Side chains at the interface of a minibinder and a DUF7479 protein

The target, a bacterial DUF7479 domain-containing protein: MKDSLCAQCGGKLHRKKTTLDRLIDGYLYLFENVSVQFCEQCGEIWIPGSLAERMDQAIQGKLKPKKRIPVPVY

The starting binder, 94 residues long: HGRAILRNVEKEMEKNPDMAEIIKELKKGLGPKEILRLMAKAAKAYDPSGTSDDYLRKYDSKGNIAFVQIGGELAFVFDPNGKLILLGRIEYIN

Predicted structure:
Amino acid sequence: MKDSLCAQCGGKLHRKKTTLDRLIDGYLYLFENVSVQFCEQCGEIWIPGSLAERMDQAIQGKLKPKKRIPVPVY
Amino acid sequence: HGRAILRNVEKEMEKNPDMAEIIKELKKGLGPKEILRLMAKAAKAYDPSGTSDDYLRKYDSKGNIAFVQIGGELAFVFDPNGKLILLGRIEYIN
Repeated sequence: MKDSLCAQCGGKLHRKKTTLDRLIDGYLYLFENVSVQFCEQCGEIWIPGSLAERMDQAIQGKLKPKKRIPVPVY
Repeated sequence: HGRAILRNVEKEMEKNPDMAEIIKELKKGLGPKEILRLMAKAAKAYDPSGTSDDYLRKYDSKGNIAFVQIGGELAFVFDPNGKLILLGRIEYIN
């Protein structure tokens, strides 16, 4: 039950689908439509363990991306 | 408006030998993969029943793990070099 409270601010957490991005060593990774815990009070995003493991596997090249997109750099 | 604060419980948690070993390793300055492996062990040591094993984590802007919580009760706070700097019990106050 306390898993539903934000450890940053004490606000309520809600499951939310969102797109996450990570820029690691000059490479941009997008994780579309992933489920996170979102704090309505402070806006913090908390990553569940299963999602973190999948993101780590993707960054390590152990998962096949569904697409690759060009990104303009300025 | 709700608030969350952390009360240091490192010495209390070290009474469990498995947790004490994990805490010692976490103070060495670890990469994210090693931190996640040890956090899985810590979650099991903290709650052997396994009913609170969906632990949540927060990352800094460079992709380092900054904060891991177990069961909304126990918090592990890390510096940018991956070194554990606080093991706290999460207290929620209004």

At the site, the binder's second strand pairs with the backbone of target Ile47 and Gly49, setting binder Leu56 and Lys58 against target Trp46. Other binder strands cover the target loop from Leu5 to Gly10. All structures and binding effects here are computed, not measured.

Each step makes swaps in the parent, the best design so far, and is compared with it. Residues belong to the binder unless marked as the target's.

Step 1. What does Lys33Gly/Tyr55Phe/Leu56Glu do?

Result: Predicted binding is weaker, and the variant cannot be placed reliably. Leu56 lay against target Gln37, Trp46 and Pro48, a largely nonpolar patch that probably suits a charged glutamate poorly, though the other swaps may contribute.

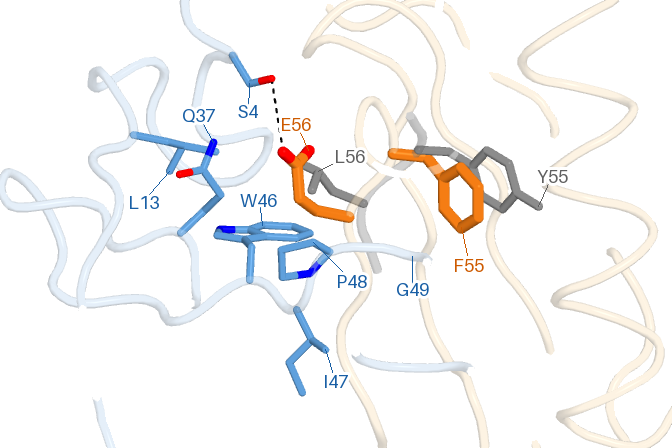
Leu56Glu and Tyr55Phe near target Trp46, Pro48 and Gly49, with old side chains gray, new ones orange and target residues blue. Dashes in these pictures mark polar contacts in a single prediction; the discussion ignores those that don't recur across predictions.

Step 2. How does Tyr92Trp compare?

Result: It ranks about the same, and the parent stays. Either ring covers target Leu5 and Gly10. The binder shifts, with Val68 replacing Phe67 against target Ala7 and Trp46.

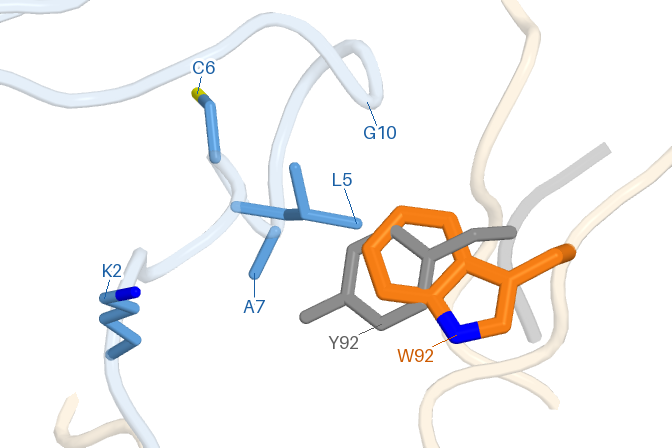
Tyr92Trp beside target Leu5 and Gly10.

Step 3. What follows from Lys33Ser/Leu36Gln?

Result: The pair is predicted to strengthen binding and is carried forward. In the third helix, Lys33 sat near the like-charged target Lys62; serine removes that likely repulsion and hydrogen-bonds to target Gln60. Leu36 had no steady partner, whereas glutamine reaches target Glu53 and bonds to the backbone of target Gly49. Arg57 also gains a salt bridge to target Asp56.

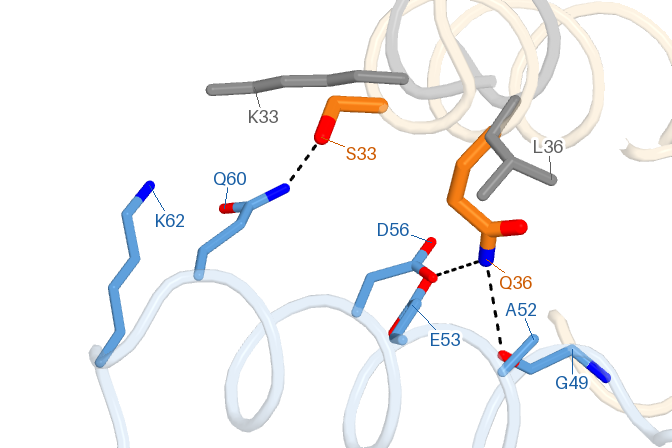
Leu36Gln and Lys33Ser with target Gly49, Glu53, Gln60 and Lys62.

Step 4. What about Tyr59Phe/Tyr92Met?

Result: A large loss is predicted, with no dependable model of the complex. Tyr59, which rested against target Arg22, loses its hydroxyl, and position 92 loses the ring that covered target Leu5 and Gly10. Either could matter.

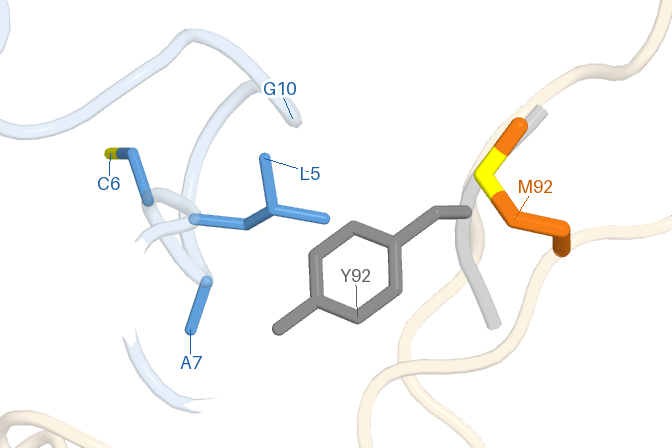
Tyr92Met, laid onto the earlier design's pose, near target Leu5 and Gly10.

Step 5. How does Arg3Pro/Tyr59Trp/Tyr92Phe fare?

Result: It ranks worse. Both new rings keep their predecessors' partners, but the backbone hydrogen bond from position 3 to target Cys9 disappears. Proline lacks an amide hydrogen and fits strands poorly, making it a plausible cause.

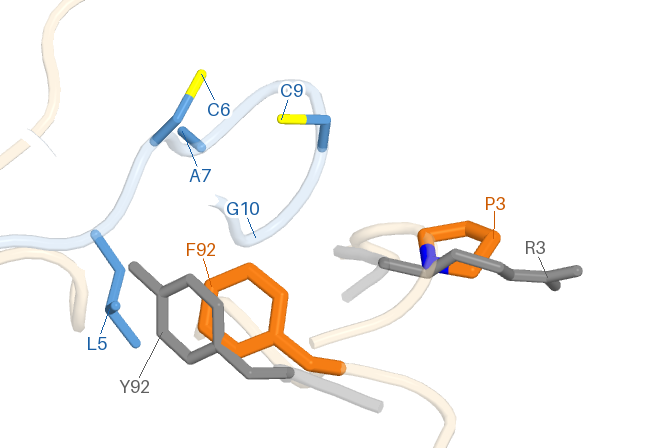
Tyr92Phe and Arg3Pro near target Leu5, Cys9 and Gly10.

Step 6. What happens with Ala4Ser/Ile90Glu?

Result: Affinity is expected to fall sharply, and the binder's placement becomes uncertain. Both original side chains touched target Ala7, whose methyl group probably favors nonpolar neighbors over a hydroxyl or a charge.

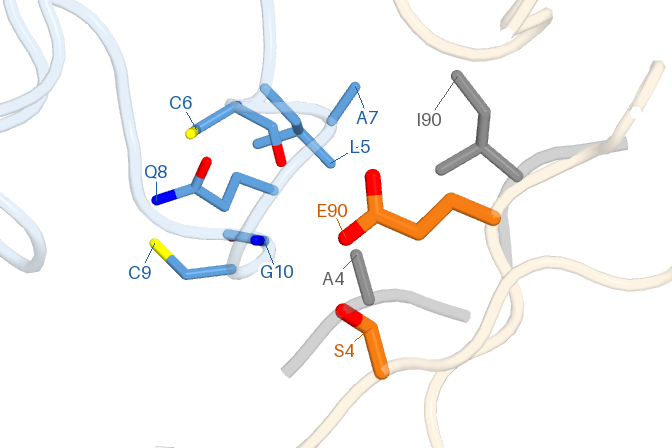
Ala4Ser and Ile90Glu around target Ala7 and Cys9.

Step 7. Where does Gln36Lys/Tyr59Trp/Gly72Arg rank?

Result: It ranks far worse. In the parent, Gln36 met target Gly49 and Glu53, Tyr59 met target Arg22, and loop residue Gly72 grazed target Lys2 and Asp3. Added bulk or charge may interfere, but no reliable structure shows how.

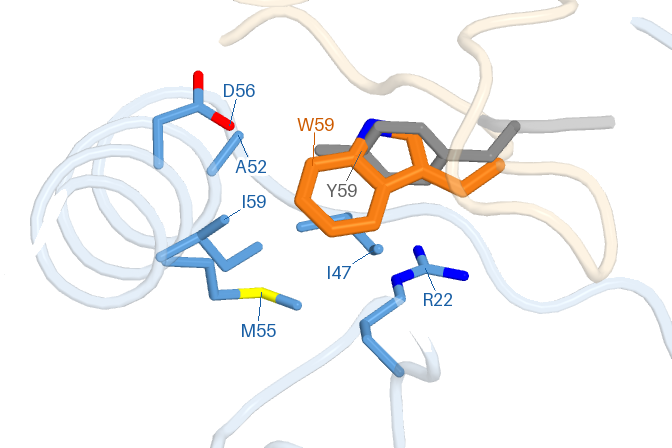
Tyr59Trp near target Arg22 and Ile47.

Step 8. What does Arg3Ile/Lys58Asn change?

Result: The pair is expected to reduce affinity. Ile3 keeps the backbone bond to target Cys9. The shorter, neutral Asn58 hydrogen-bonds to target Glu44 but gives up lysine's salt bridge there and its bond to target Gln8. Arg57 also loses its bridge to target Asp56, so weaker charge pairing may be responsible.

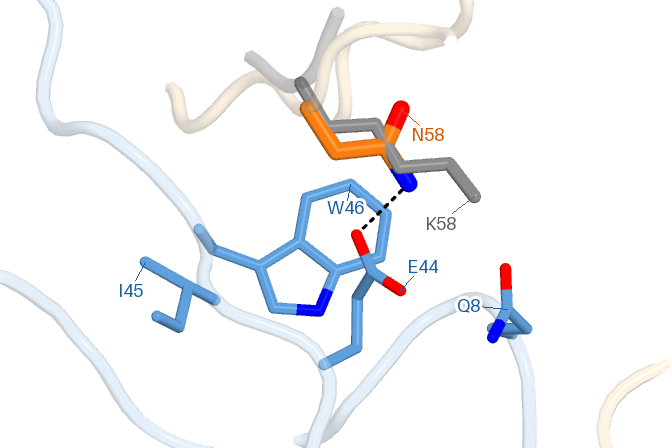
Lys58Asn with target Gln8, Glu44 and Trp46.

Step 9. And Asp54Asn/Leu56Gly/Tyr59Asn?

Result: Predicted binding is much weaker, with no clear docking arrangement. Neutralizing Asp54 should ease repulsion from target Asp3, but the other swaps remove surface that met target Trp46, Pro48 and Arg22. Glycine may also loosen the second strand.

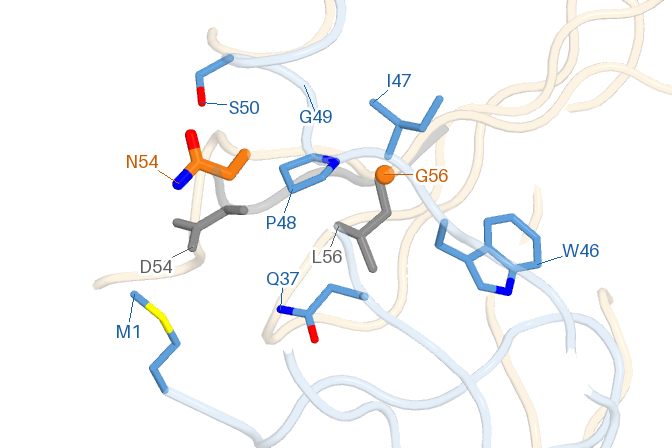
Leu56Gly and Asp54Asn near target Met1, Trp46 and Pro48.

Step 10. What comes of Leu56Val/Gln69Trp/Gly71Trp?

Result: The predicted loss is large, and no trustworthy complex emerges. Leu56 and Gln69 both touched target Trp46, so shortening one and enlarging the other may spoil that fit. The effect of replacing Gly71, which skimmed target Lys2 and Asp3, cannot be separated.

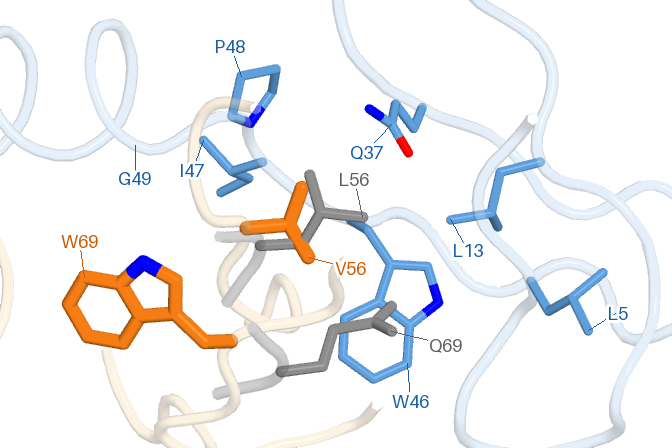
Leu56Val and Gln69Trp near target Leu5, Trp46 and Pro48.

Step 11. What does Gly71Tyr do?

Result: It is predicted to strengthen binding greatly and joins the parent. The tyrosine has no steady target partner, so its own contacts do not explain the gain. The effect may be indirect: Tyr55 now meets target Ala52 and Glu53, and Ile70 reaches target Ala7, although Ser33 and Gln36 lose hydrogen bonds.

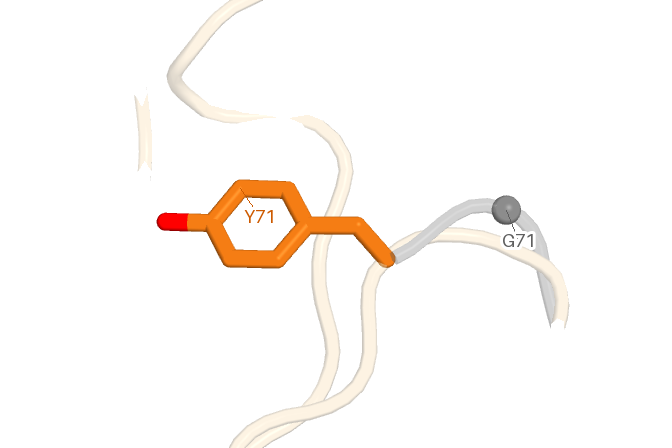
Gly71Tyr, with the old binder laid onto the new pose and no target residue close enough to draw.

Step 12. How does Tyr92Trp fare in this parent?

Result: Predicted binding is essentially unchanged, so Tyr92 stays. Tryptophan still touches target Leu5 and trades contact with target Ala7 and Gly10 for a hydrogen bond to the backbone of target Cys6, apparently an even exchange.

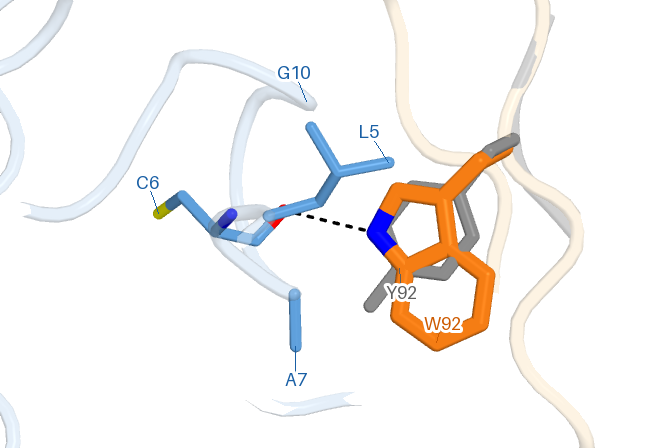
Tyr92Trp with target Leu5, Cys6, Ala7 and Gly10.

Step 13. What about Ala4Lys/Lys58Met/Tyr59Trp?

Result: The variant ranks far worse and cannot be positioned with confidence. Methionine cannot reproduce the bond from Lys58 to target Gln8, while the larger residues at 4 and 59 may crowd target Cys9, Arg22 or Ile47.

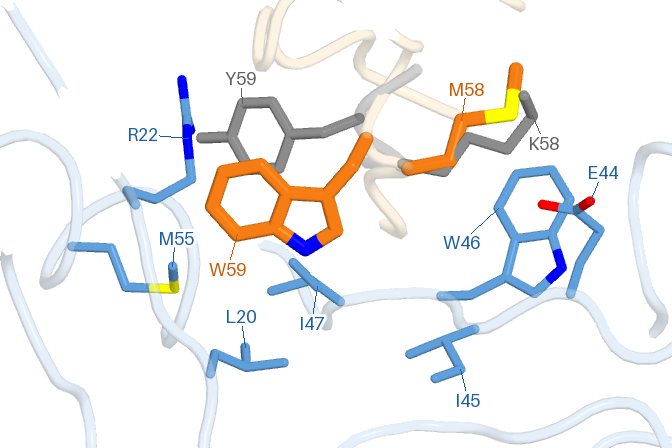
Tyr59Trp and Lys58Met near target Arg22, Glu44, Trp46 and Ile47.

Step 14. How does Ala4Val/Leu56Trp/Tyr92Lys compare?

Result: These swaps are predicted to weaken binding greatly, leaving the complex unresolved. Tryptophan may overfill leucine's place on target Trp46 and Pro48. Valine adds bulk near target Cys9, and lysine replaces the ring over target Leu5, Ala7 and Gly10.

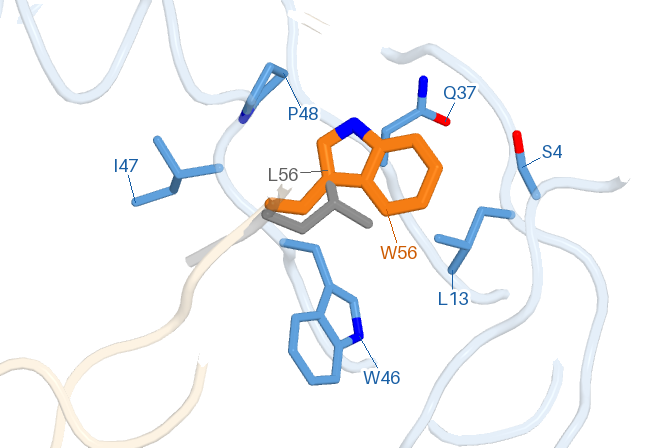
Leu56Trp beside target Gln37, Trp46 and Pro48.

Step 15. What follows from Ala4Ser/Asp54Leu?

Result: Expected affinity drops steeply, with no settled binding geometry. Ala4 touched target Cys9, and Asp54 only brushed target Met1. These modest contacts do not explain so large a loss.

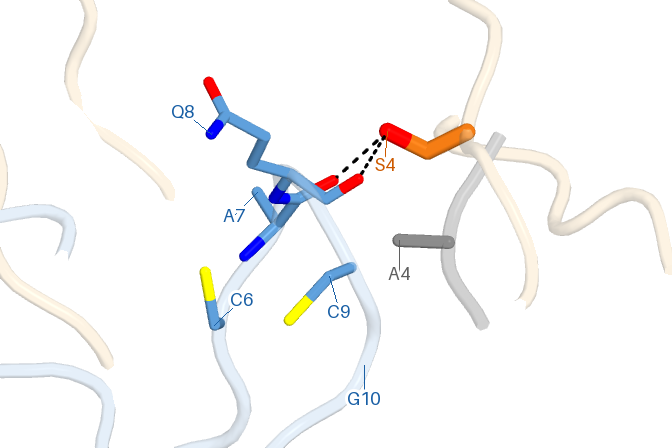
Ala4Ser near target Ala7 and Cys9.

Step 16. What happens with Gly2Lys/Gln36Leu/Arg57Val?

Result: The set is expected to enhance affinity and is kept. The binder shifts, and the restored Leu36 lies along the target helix at Ala52, Glu53 and Asp56. Val57, a good strand former, retains the backbone bond to target Ile47 but forfeits the salt bridge to target Asp56; Ser33 now bonds to that aspartate and target Gln60. Lys2 loses glycine's backbone bond to target Gln41. Closer helix contact may outweigh these losses, though no swap is isolated.

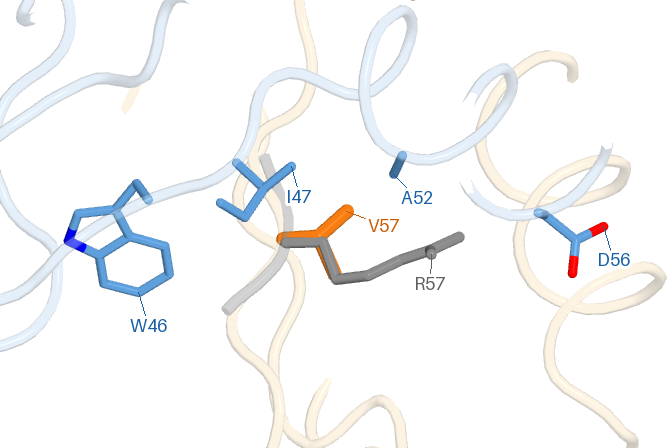
Arg57Val with target Ile47, Ala52 and Asp56.

Step 17. Where does Ser33Val/Asp53Trp/Tyr92Ser rank?

Result: It ranks far worse. Val33 touches target Asp56 but cannot make serine's hydrogen bonds, Trp53 loses aspartate's bond to target Ser50, and Ser92 no longer reaches target Leu5 and Gly10. The backbone bond from Arg3 to target Cys9 also goes, so several losses probably add up.

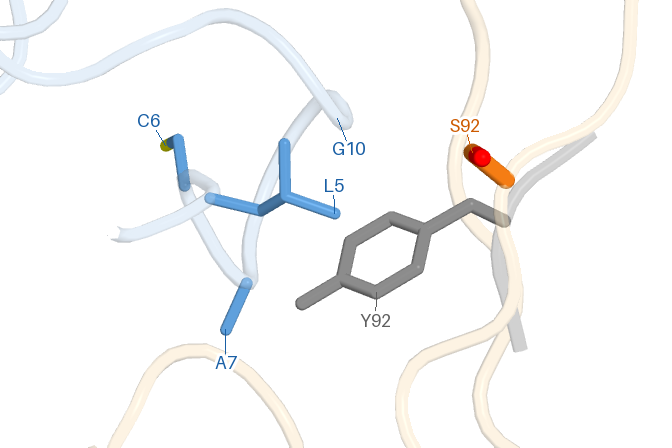
Tyr92Ser near target Leu5 and Gly10.

The best design comes from step 16. It carries Gly2Lys/Lys33Ser/Arg57Val/Gly71Tyr, and its predicted binding is far stronger than that of the start.

Its sequence: HKRAILRNVEKEMEKNPDMAEIIKELKKGLGPSEILRLMAKAAKAYDPSGTSDDYLVKYDSKGNIAFVQIYGELAFVFDPNGKLILLGRIEYIN

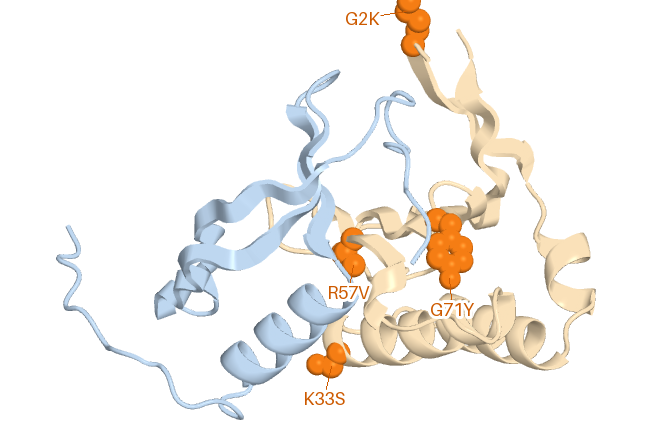
The final complex, with the target pale blue, the binder pale orange and side chains that differ from the start as orange spheres.

For this target, the predictions favor a strand at positions 55 to 59 paired with the backbone of target Ile47 and Gly49. Along it, they favor a medium-sized nonpolar Leu56 on target Trp46 and Pro48, a long, positive Lys58 near target Gln8 and Glu44, and Tyr59 against target Arg22 and Ile47. The target's loop appears to suit a backbone bond from position 3, a small residue at 4, a nonpolar one at 90 and an aromatic ring at 92. Its helix suits a small hydrogen-bonding residue at 33 alongside Leu36. Tyr71, which touches target Lys2 in the final model, gives the only predicted gain traced to a single swap.

The predictions disfavor proline at 3, lysine at 33, charge or a marked size change at 56, neutral replacements at 58, and polar residues at 4 and 90. These cautions are inferences, since each comes from swaps made together.